The target was an EthD family reductase from Rhodococcus, possibly a single domain of the full protein. The site combined a helical surface with neighbouring strands, offering hydrophobic side chains, exposed backbone and acidic groups.

Target sequence: MHTLMVLYGQPTDPDQFREYYQNTHLSIAHKLPGVRASRHSVNLAAAEGESPFIAVFEADFDSAEAMAEALSSPEGAEAVADLPNFATGGVQIVHFAAVVS

The binder was an antibody Fv, which started as: VH: DVQLQESGPSLVKPSQTLSLTCSVTGDFITYFHRSWIRKFPGNRLEYMGYVGLFDIKYYNPSLKSRISITRDTSKNQYYLDLNSVTTEDTATYYCANLISFYWGQGTLVTVSA VL: DIVLTQSPATLSVTPGNSVSLSCRASQSVDHYLHWYQQKSHESPRLLIKYASERASGIPSRFRGRGRGTRFRLSINSVETEDFGMYFCQQSNSAVYTFGGGTKLEIK

The two are predicted to dock like this:
């Protein structure tokens, strides 16, 4: 299993971020092909103080190759192209092989 | 204010490698597919391939044994290498972001002895 | 690869008249079809994205329509600055492809 993770930095208008993300961006992101499971939150807590991130999105794929195919798809391109419409605090995007221990 | 600019030699000899650089300002190359396209003398456009997020790459199958597209995110540049060129590779080469629809100015590369 | 066939190859028109350019795909590209104008010695200029959305700054006389395999670009009341090459391009597959182009020229 291979997971794509997107972390969203704190935006200039958190209420606008949450509204746009939930009403618009999620429907675009859910069209990503090959996703076995996904999850998100728009409310992150830190161990101390304010979270440096407002939101997280994770999507699971069968393999890194399946993730690469999803990111190469027109749906993947649309998801990336939508980020400037709401992610004023920037994004950090990582992926990893999930290891169960 | 996004700008893409191609650079490299305008004349390459047959059998050599054509190497071009795309320099990008006003945008980070990390997140988008970064493409190369060429226009032949007869006004035919050919999509050559891209490099994108996580260094995911795709090459046009007609070029796959000869083409390499790479990037350096620290310099905000990406590159085209086309091996074993012939006179049929004479074209205007463009770098582009076909997701946000930005194109460079284009650079004419002539392959001749 | 998805082949895009543009017709006609050349279209002669008197300024003020309207024209329609055709692009046919060898298999469905859904709405992932874009139209460009290219004048001599210039880079392609995006006119229409996603079959029907005008790009920023494009006059309303340009209109795109279609879905699947058949697409049209309409130009109402052609102006002298509209003459040049027009290309369609699909982004439905990882192998983006371009049509062969239509040359719009003065009659």
């Amino acid at each position: 299993m291979h997971t794509l993770m997107v972390l969203y930095g704190q935006p200039t208008d958190p209420d606008q971020f949450r509204e746009y993300y939930q009403n618009t961006h999620l429907s675009i992101a859910h069209k990503l092909p090959g996703v076995r499971a996904s999850r998100h939150s728009v409310n992150l807590a830190a161990a101390e103080g304010e979270s440096p991130f407002i939101a997280v999105f994770e999507a699971d794929f069968d393999s890194a190759e399946a993730m690469a195919e999803a990111l190469s798809s027109p749906e993947g391109a649309e998801a990336v192209a939508d980020l400037p419409n709401f992610a004023t605090g920037g994004v950090q995007i990582v992926h990893f092989a999930a290891v169960v221990s | 204010d996004v700008q893409l600019q191609e650079s490299g030699p305008s004349l390459v000899k047959p059998s050599q490698t054509l190497s071009l650089t795309c320099s990008v300002t006003g945008d980070f190359i990390t997140y988008f597919h970064r493409s190369w396209i060429r226009k032949f003398p007869g006004n035919r456009l050919e999509y050559m391939g891209y490099v994108g997020l996580f260094d995911i790459k795709y090459y046009n199958p007609s070029l796959k044994s000869r083409i390499s597209i790479t990037r350096d995110t620290s310099k905000n540049q990406y590159y085209l290498d086309l091996n074993s060129v012939t006179t049929e590779d004479t074209a205007t080469y463009y770098c582009a972001n076909l997701i946000s629809f930005y194109w460079g100015q284009g650079t004419l590369v002539t392959v001749s002895a | 690869d998805i082949v895009l066939t543009q017709s006609p190859a050349t279209l002669s028109v008197t300024p003020g008249n309207s024209v329609s350019l055709s692009c046919r795909a060898s298999q469905s590209v859904d709405h992932y079809l874009h139209w460009y104008q290219q004048k001599s010695h210039e880079s392609p200029r995006l006119l229409i994205k996603y079959a029907s959305e005008r790009a920023s700054g494009i006059p309303s006389r340009f209109r795109g329509r279609g879905r699947g395999t058949r697409f049209r670009l309409s130009i109402n009341s052609v102006e002298t600055e509209d003459f040049g090459m027009y290309f369609c391009q699909q982004s439905n597959s990882a192998v983006y492809t371009f049509g062969g182009g239509t040359k719009l020229e003065i009659k």

Every structure and binding effect described here was predicted by computer, not measured. Binder residues carry a VH or VL label, and unlabelled residues belong to the target. Numbering is sequential along each chain.

In the starting model, VH Leu53, VH Phe54 and VH Ile56 of CDR-H2 lay against the target around Leu71 and Ile93. CDR-H1 reached Val91, Ala81 and Ser72, CDR-H3 touched Ala77, and CDR-L1 met Pro74 and Glu78. A script chose the replacements, and each step was built on and compared with the incumbent, the best design so far.

The first step, VH p.Phe32Ile, scored far above the starting design and became the incumbent. In this CDR-H1 position, phenylalanine had rested on Val80 and Ala81, whereas isoleucine kept only Ala81. VH His33 also lost its hydrogen bond to the Leu71 backbone. Those losses do not explain a gain, though a smaller side chain may have sat more comfortably against the helix.

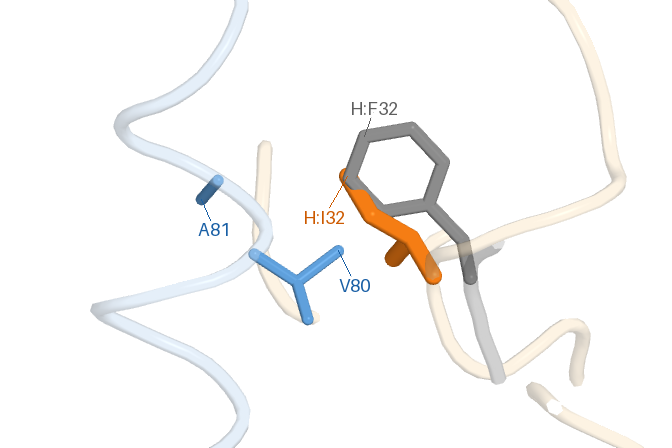
VH p.Phe32Ile beside Val80 and Ala81, with the old side chain in gray, the new one in orange and target residues in blue. In every panel, a dashed line is a polar contact in that particular model; the discussion ignores those that don't recur across predictions.

Next door, VH p.His33Arg left computed binding about level and was not kept. Histidine now only grazed Leu71 and Ser72, while arginine hydrogen-bonded to the backbone of both and leaned on Ser72. The cost of pinning down a flexible, charged side chain may have offset those bonds.

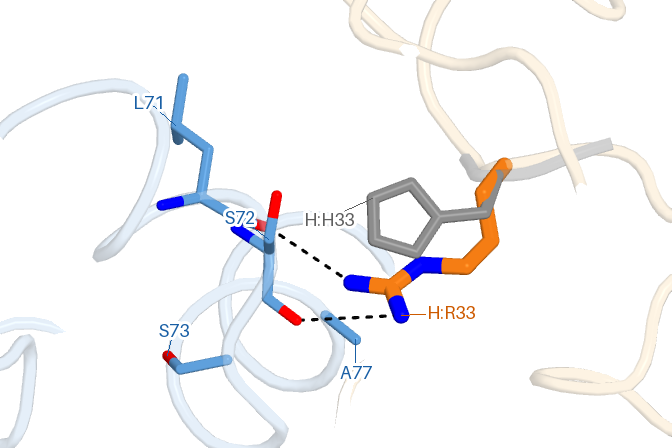
VH p.His33Arg with Leu71, Ser72, Ser73 and Ala77.

With VL p.Tyr32Ile, computed binding went down sharply. Both residues lay against Pro74 from CDR-L1, so the contacts leave the drop unexplained. Aromatic rings often stack well on proline, and a branched aliphatic chain may have been a poor substitute.

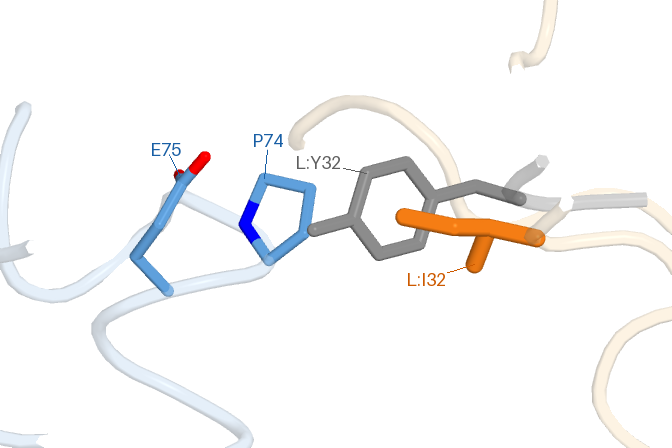
VL p.Tyr32Ile near Pro74 and Glu75.

VH p.His33Thr scored far below the incumbent. Threonine made no lasting contact where histidine had brushed Leu71 and Ser72. VH Ile32 picked up Val80, but VH Tyr50 lost its hydrogen bond to Ser72, suggesting that the shorter residue had unsettled its surroundings.

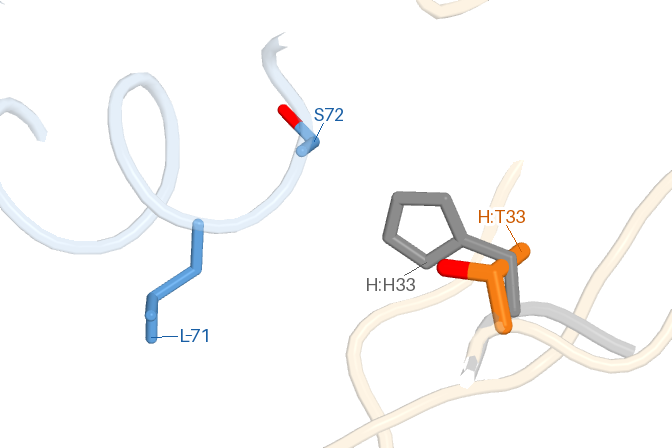
VH p.His33Thr opposite Leu71 and Ser72.

The pair VH p.Ile32Gln/VL p.His31Arg raised computed binding, and both replacements were carried forward. Glutamine kept the contact with Ala81. In CDR-L1, where histidine had made no stable contact, arginine formed a salt bridge with Glu78. That charge pairing was a plausible source of the gain, but neither replacement was tested alone.

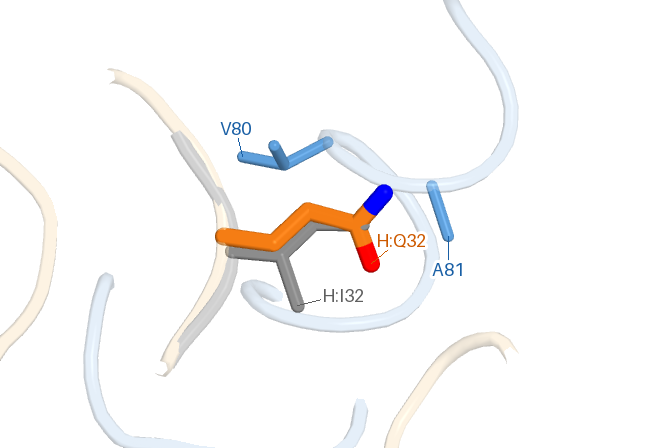
VH p.Ile32Gln, one of the two replacements, beside Val80 and Ala81.

In CDR-L3, VL p.Ala94Tyr scored below the new incumbent. Alanine had only skimmed Ser72, and tyrosine pressed against it without forming a hydrogen bond. A large ring may have gained too little from a small polar partner to justify its bulk.

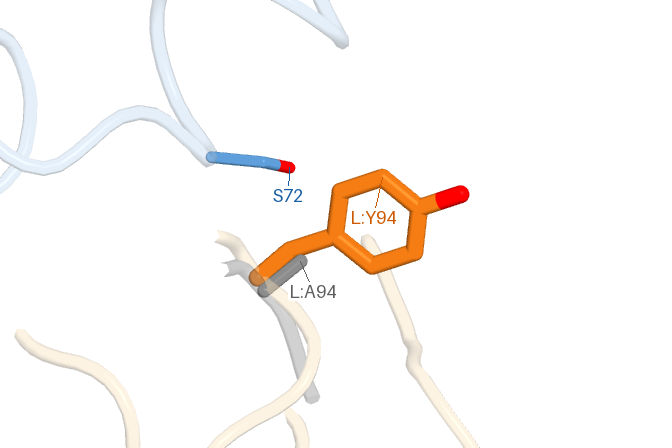
VL p.Ala94Tyr next to Ser72.

VH p.His33Thr was then tried on the updated incumbent, and computed binding fell steeply again. This time histidine had been hydrogen-bonding to the Leu71 backbone and resting on Ser72, and threonine lost both contacts. The same result in two backgrounds suggested that threonine was too short for this position.

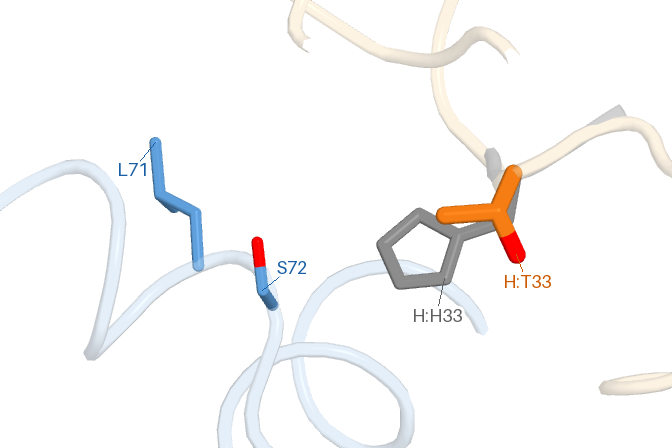
VH p.His33Thr in the updated design, with Leu71 and Ser72.

VL p.Tyr32Trp/VL p.Ala94Thr scored far below the incumbent. Tryptophan stayed on Pro74 but lacked the hydrogen bond that tyrosine was making to Glu78 in this background. Threonine made closer contact with Ser72 than alanine had. Losing the hydroxyl could have mattered, although the pair did not reveal which replacement was responsible.

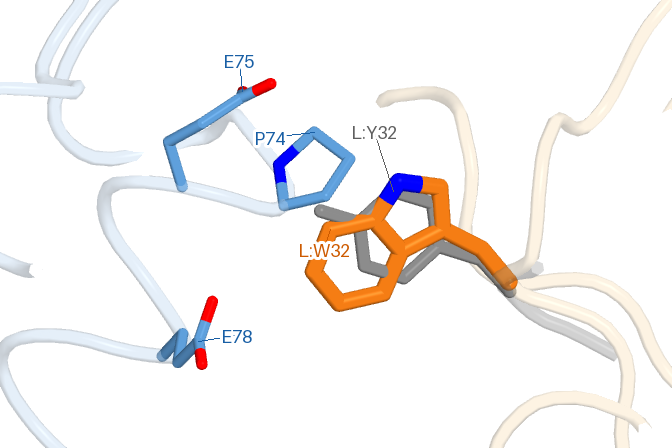
VL p.Tyr32Trp, one half of the pair, with Pro74, Glu75 and Glu78.

VL p.Ala94His made no real difference to computed binding, so alanine stayed. Histidine settled against Ser72 and hydrogen-bonded to both it and Glu69, and VL Tyr50 gained a contact with Glu78. Meanwhile, VH Tyr50 lost its own bond to Ser72. The design seemed to have traded one interaction for others of similar total value.

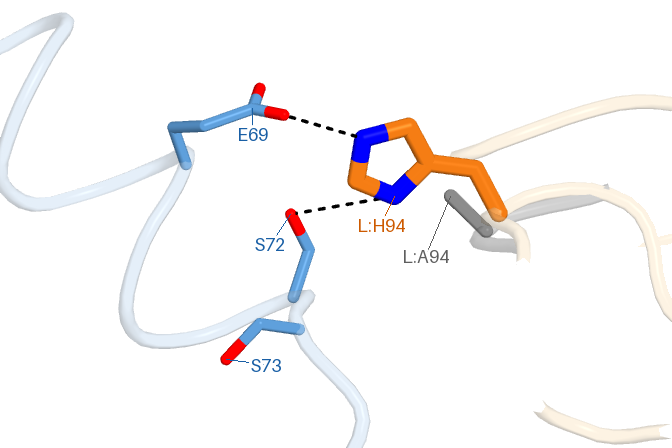
VL p.Ala94His among Glu69, Ser72 and Ser73.

The combination VH p.His33Gln/VL p.Asn92Tyr scored roughly even with the incumbent and was set aside. Glutamine gave up the bond to the Leu71 backbone and only brushed Leu71 and Ser72. In CDR-L3, tyrosine remained as marginal to Pro74 as asparagine had been. Unless the two effects cancelled, VH position 33 apparently needed some reach more than that particular bond.

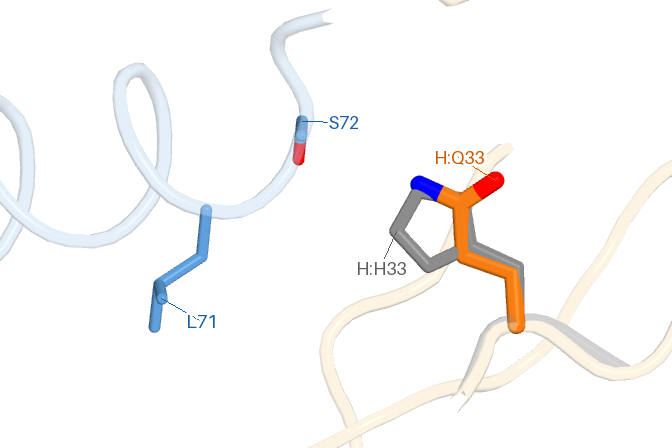
VH p.His33Gln from this pair, beside Leu71 and Ser72.

Computed binding went down with VH p.Tyr31Met. The CDR-H1 tyrosine had covered Val80, Val91 and Ile93 while hydrogen-bonding to the Val91 backbone. Methionine kept the packing on Val91 and Ile93, exchanged Val80 for Leu83, and lost the bond. Either the ring or its hydroxyl might have been missed.

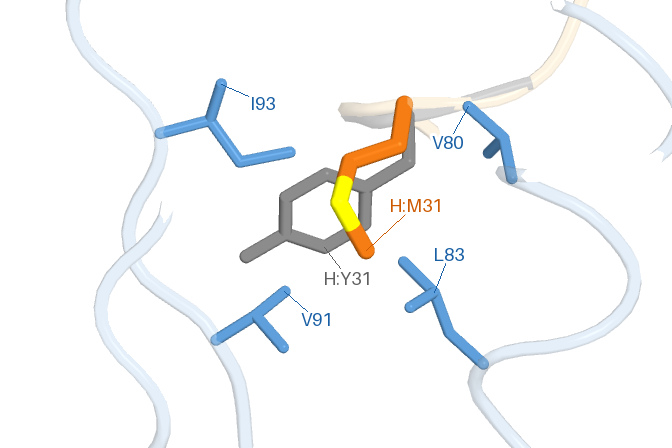
VH p.Tyr31Met with Val80, Leu83, Val91 and Ile93.

VH p.Tyr31Phe scored about the same as the incumbent, which kept its tyrosine. Phenylalanine also lacked the backbone bond, yet it preserved the packing on Val80, Val91 and Ile93. Set beside methionine, this implied that the flat ring on the hydrophobic patch mattered more than the hydroxyl.

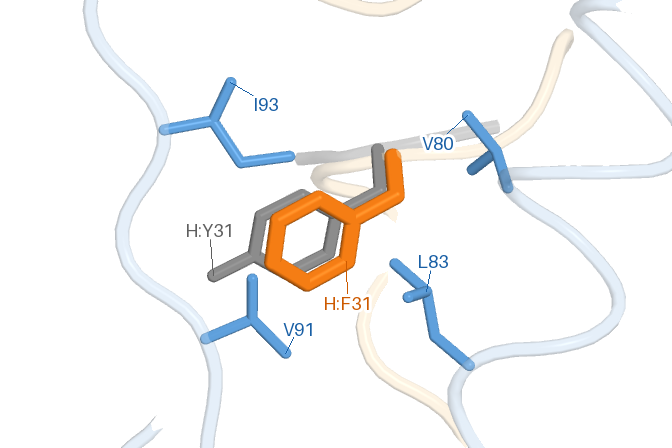
VH p.Tyr31Phe with Val80, Leu83, Val91 and Ile93.

In CDR-H3, VH p.Ser100His sent computed binding far down. Serine had hardly reached Ala81, whereas histidine lay against it and bonded to its backbone. VH Ile99 also gained Ala81, but VH Phe54 lost Met67. The larger residue may have nudged the Fv out of its preferred seat, at a cost the new contacts could not repay.

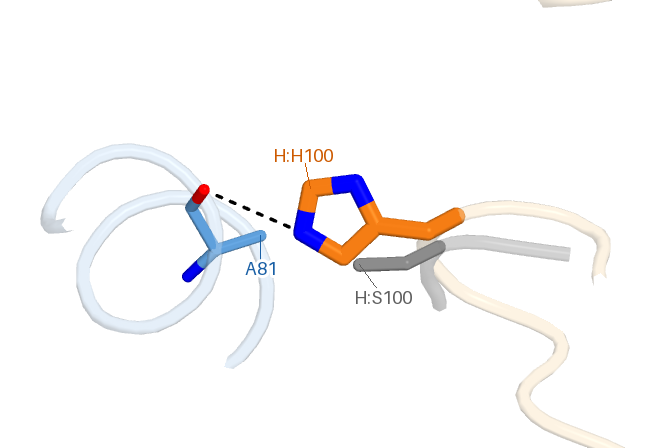
VH p.Ser100His beside Ala81.

VH p.Phe54Asn scored far below the incumbent. From CDR-H2, phenylalanine had nestled among Leu4, Met67, Leu71, Ile93, Val94 and His95, spanning helix and strands. With asparagine, the complex could not be modelled reliably. A small polar amide was presumably a poor match for this largely hydrophobic pocket.

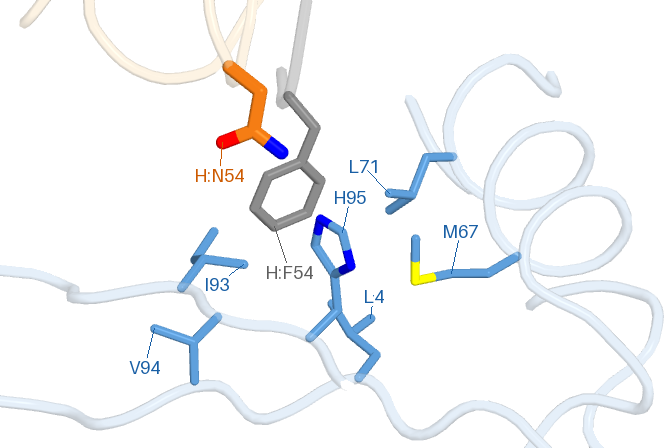
VH p.Phe54Asn with Leu4, Met67, Leu71, Ile93, Val94 and His95.

Further along CDR-H2, VH p.Tyr58Arg scored above the incumbent and took its place. Tyrosine had made no persistent contact, while arginine formed a salt bridge with Glu69 and a hydrogen bond to Ser72. Its long, positively charged side chain probably helped by reaching an unpaired acid while leaving the hydrophobic contacts in place.

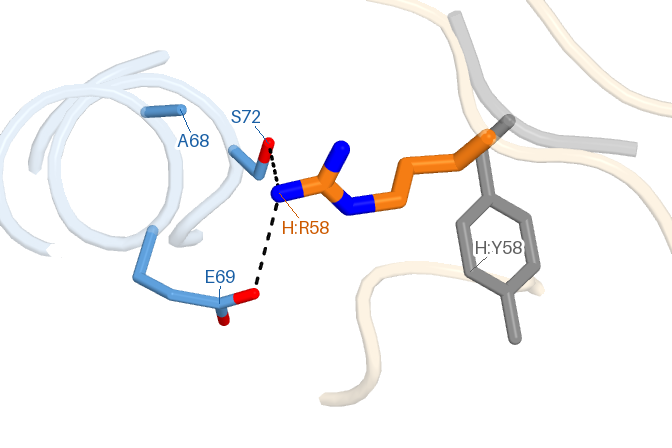
VH p.Tyr58Arg near Ala68, Glu69 and Ser72.

VH p.Phe54Leu lowered computed binding. Leucine held on to Met67, Ile93 and His95 but no longer reached Leu4, Leu71 or Val94, and VL Tyr32 lost its bond to Glu78. The penalty was milder than with asparagine, suggesting that the pocket favored both hydrophobicity and enough volume to fill it.

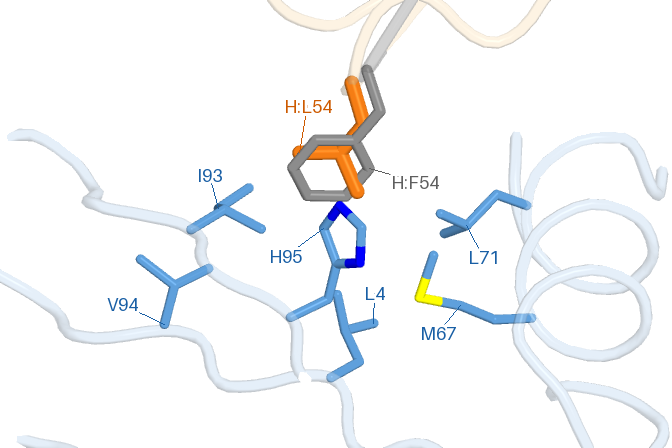
VH p.Phe54Leu with Leu4, Met67, Leu71, Ile93, Val94 and His95.

With VL p.Asn92Lys, computed binding held steady, and the incumbent stood. Lysine, like asparagine, made only glancing contact with Pro74. It found no acidic partner, which may be why the added positive charge brought no benefit.

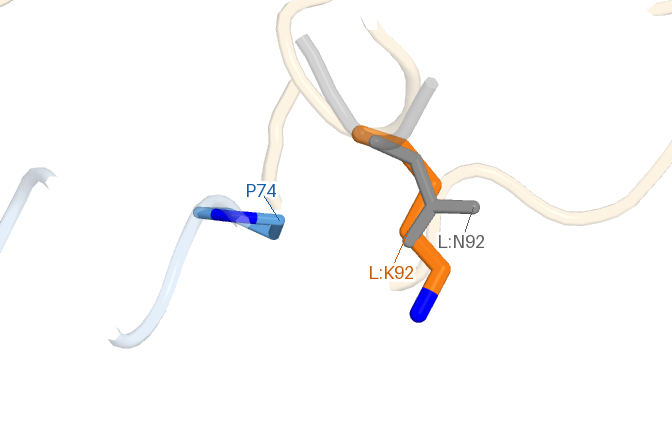
VL p.Asn92Lys near Pro74.

The best design overall carried VH p.Phe32Gln/VH p.Tyr58Arg/VL p.His31Arg. It scored far above the start, and its interface was predicted with confidence.

Final sequence: VH: DVQLQESGPSLVKPSQTLSLTCSVTGDFITYQHRSWIRKFPGNRLEYMGYVGLFDIKRYNPSLKSRISITRDTSKNQYYLDLNSVTTEDTATYYCANLISFYWGQGTLVTVSA VL: DIVLTQSPATLSVTPGNSVSLSCRASQSVDRYLHWYQQKSHESPRLLIKYASERASGIPSRFRGRGRGTRFRLSINSVETEDFGMYFCQQSNSAVYTFGGGTKLEIK

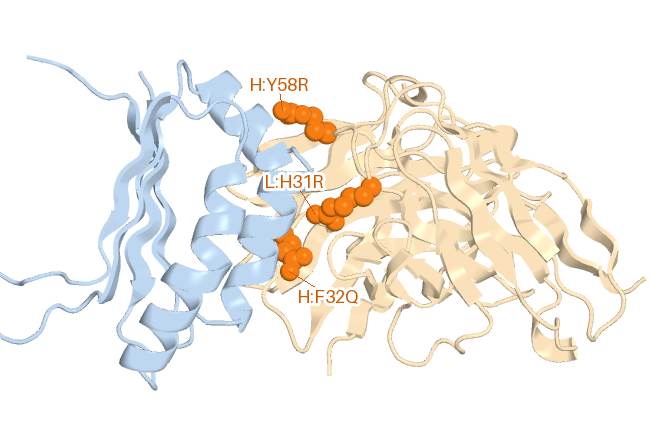
The whole final complex, with the target in pale blue, the binder in pale orange and side chains that differ from the start as orange spheres.

For this target, the predictions favored a hydrophobic centre with charge pairs around it. VH Phe54 filled the pocket between helix and strands, with VH Leu53 and VH Ile56 packing alongside, though those two were never varied. VH position 31 preferred an aromatic ring over Val91 and Ile93, and VL position 32 did best as tyrosine on Pro74. Arginine suited VH position 58 opposite Glu69 and, on the evidence of a paired step, VL position 31 opposite Glu78. VH position 32 fared better with isoleucine, and later glutamine, than with phenylalanine. VH position 33 tolerated histidine, arginine and apparently glutamine, although it made no firm contact in the final model.

The predictions argued against smaller or polar residues at VH position 54, threonine at VH position 33, isoleucine at VL position 32, and the bulk of histidine at VH position 100 or tyrosine at VL position 94. Extra hydrogen bonds alone did not raise computed binding, and added positive charge accompanied a gain only where it formed a salt bridge with one of the target's glutamates.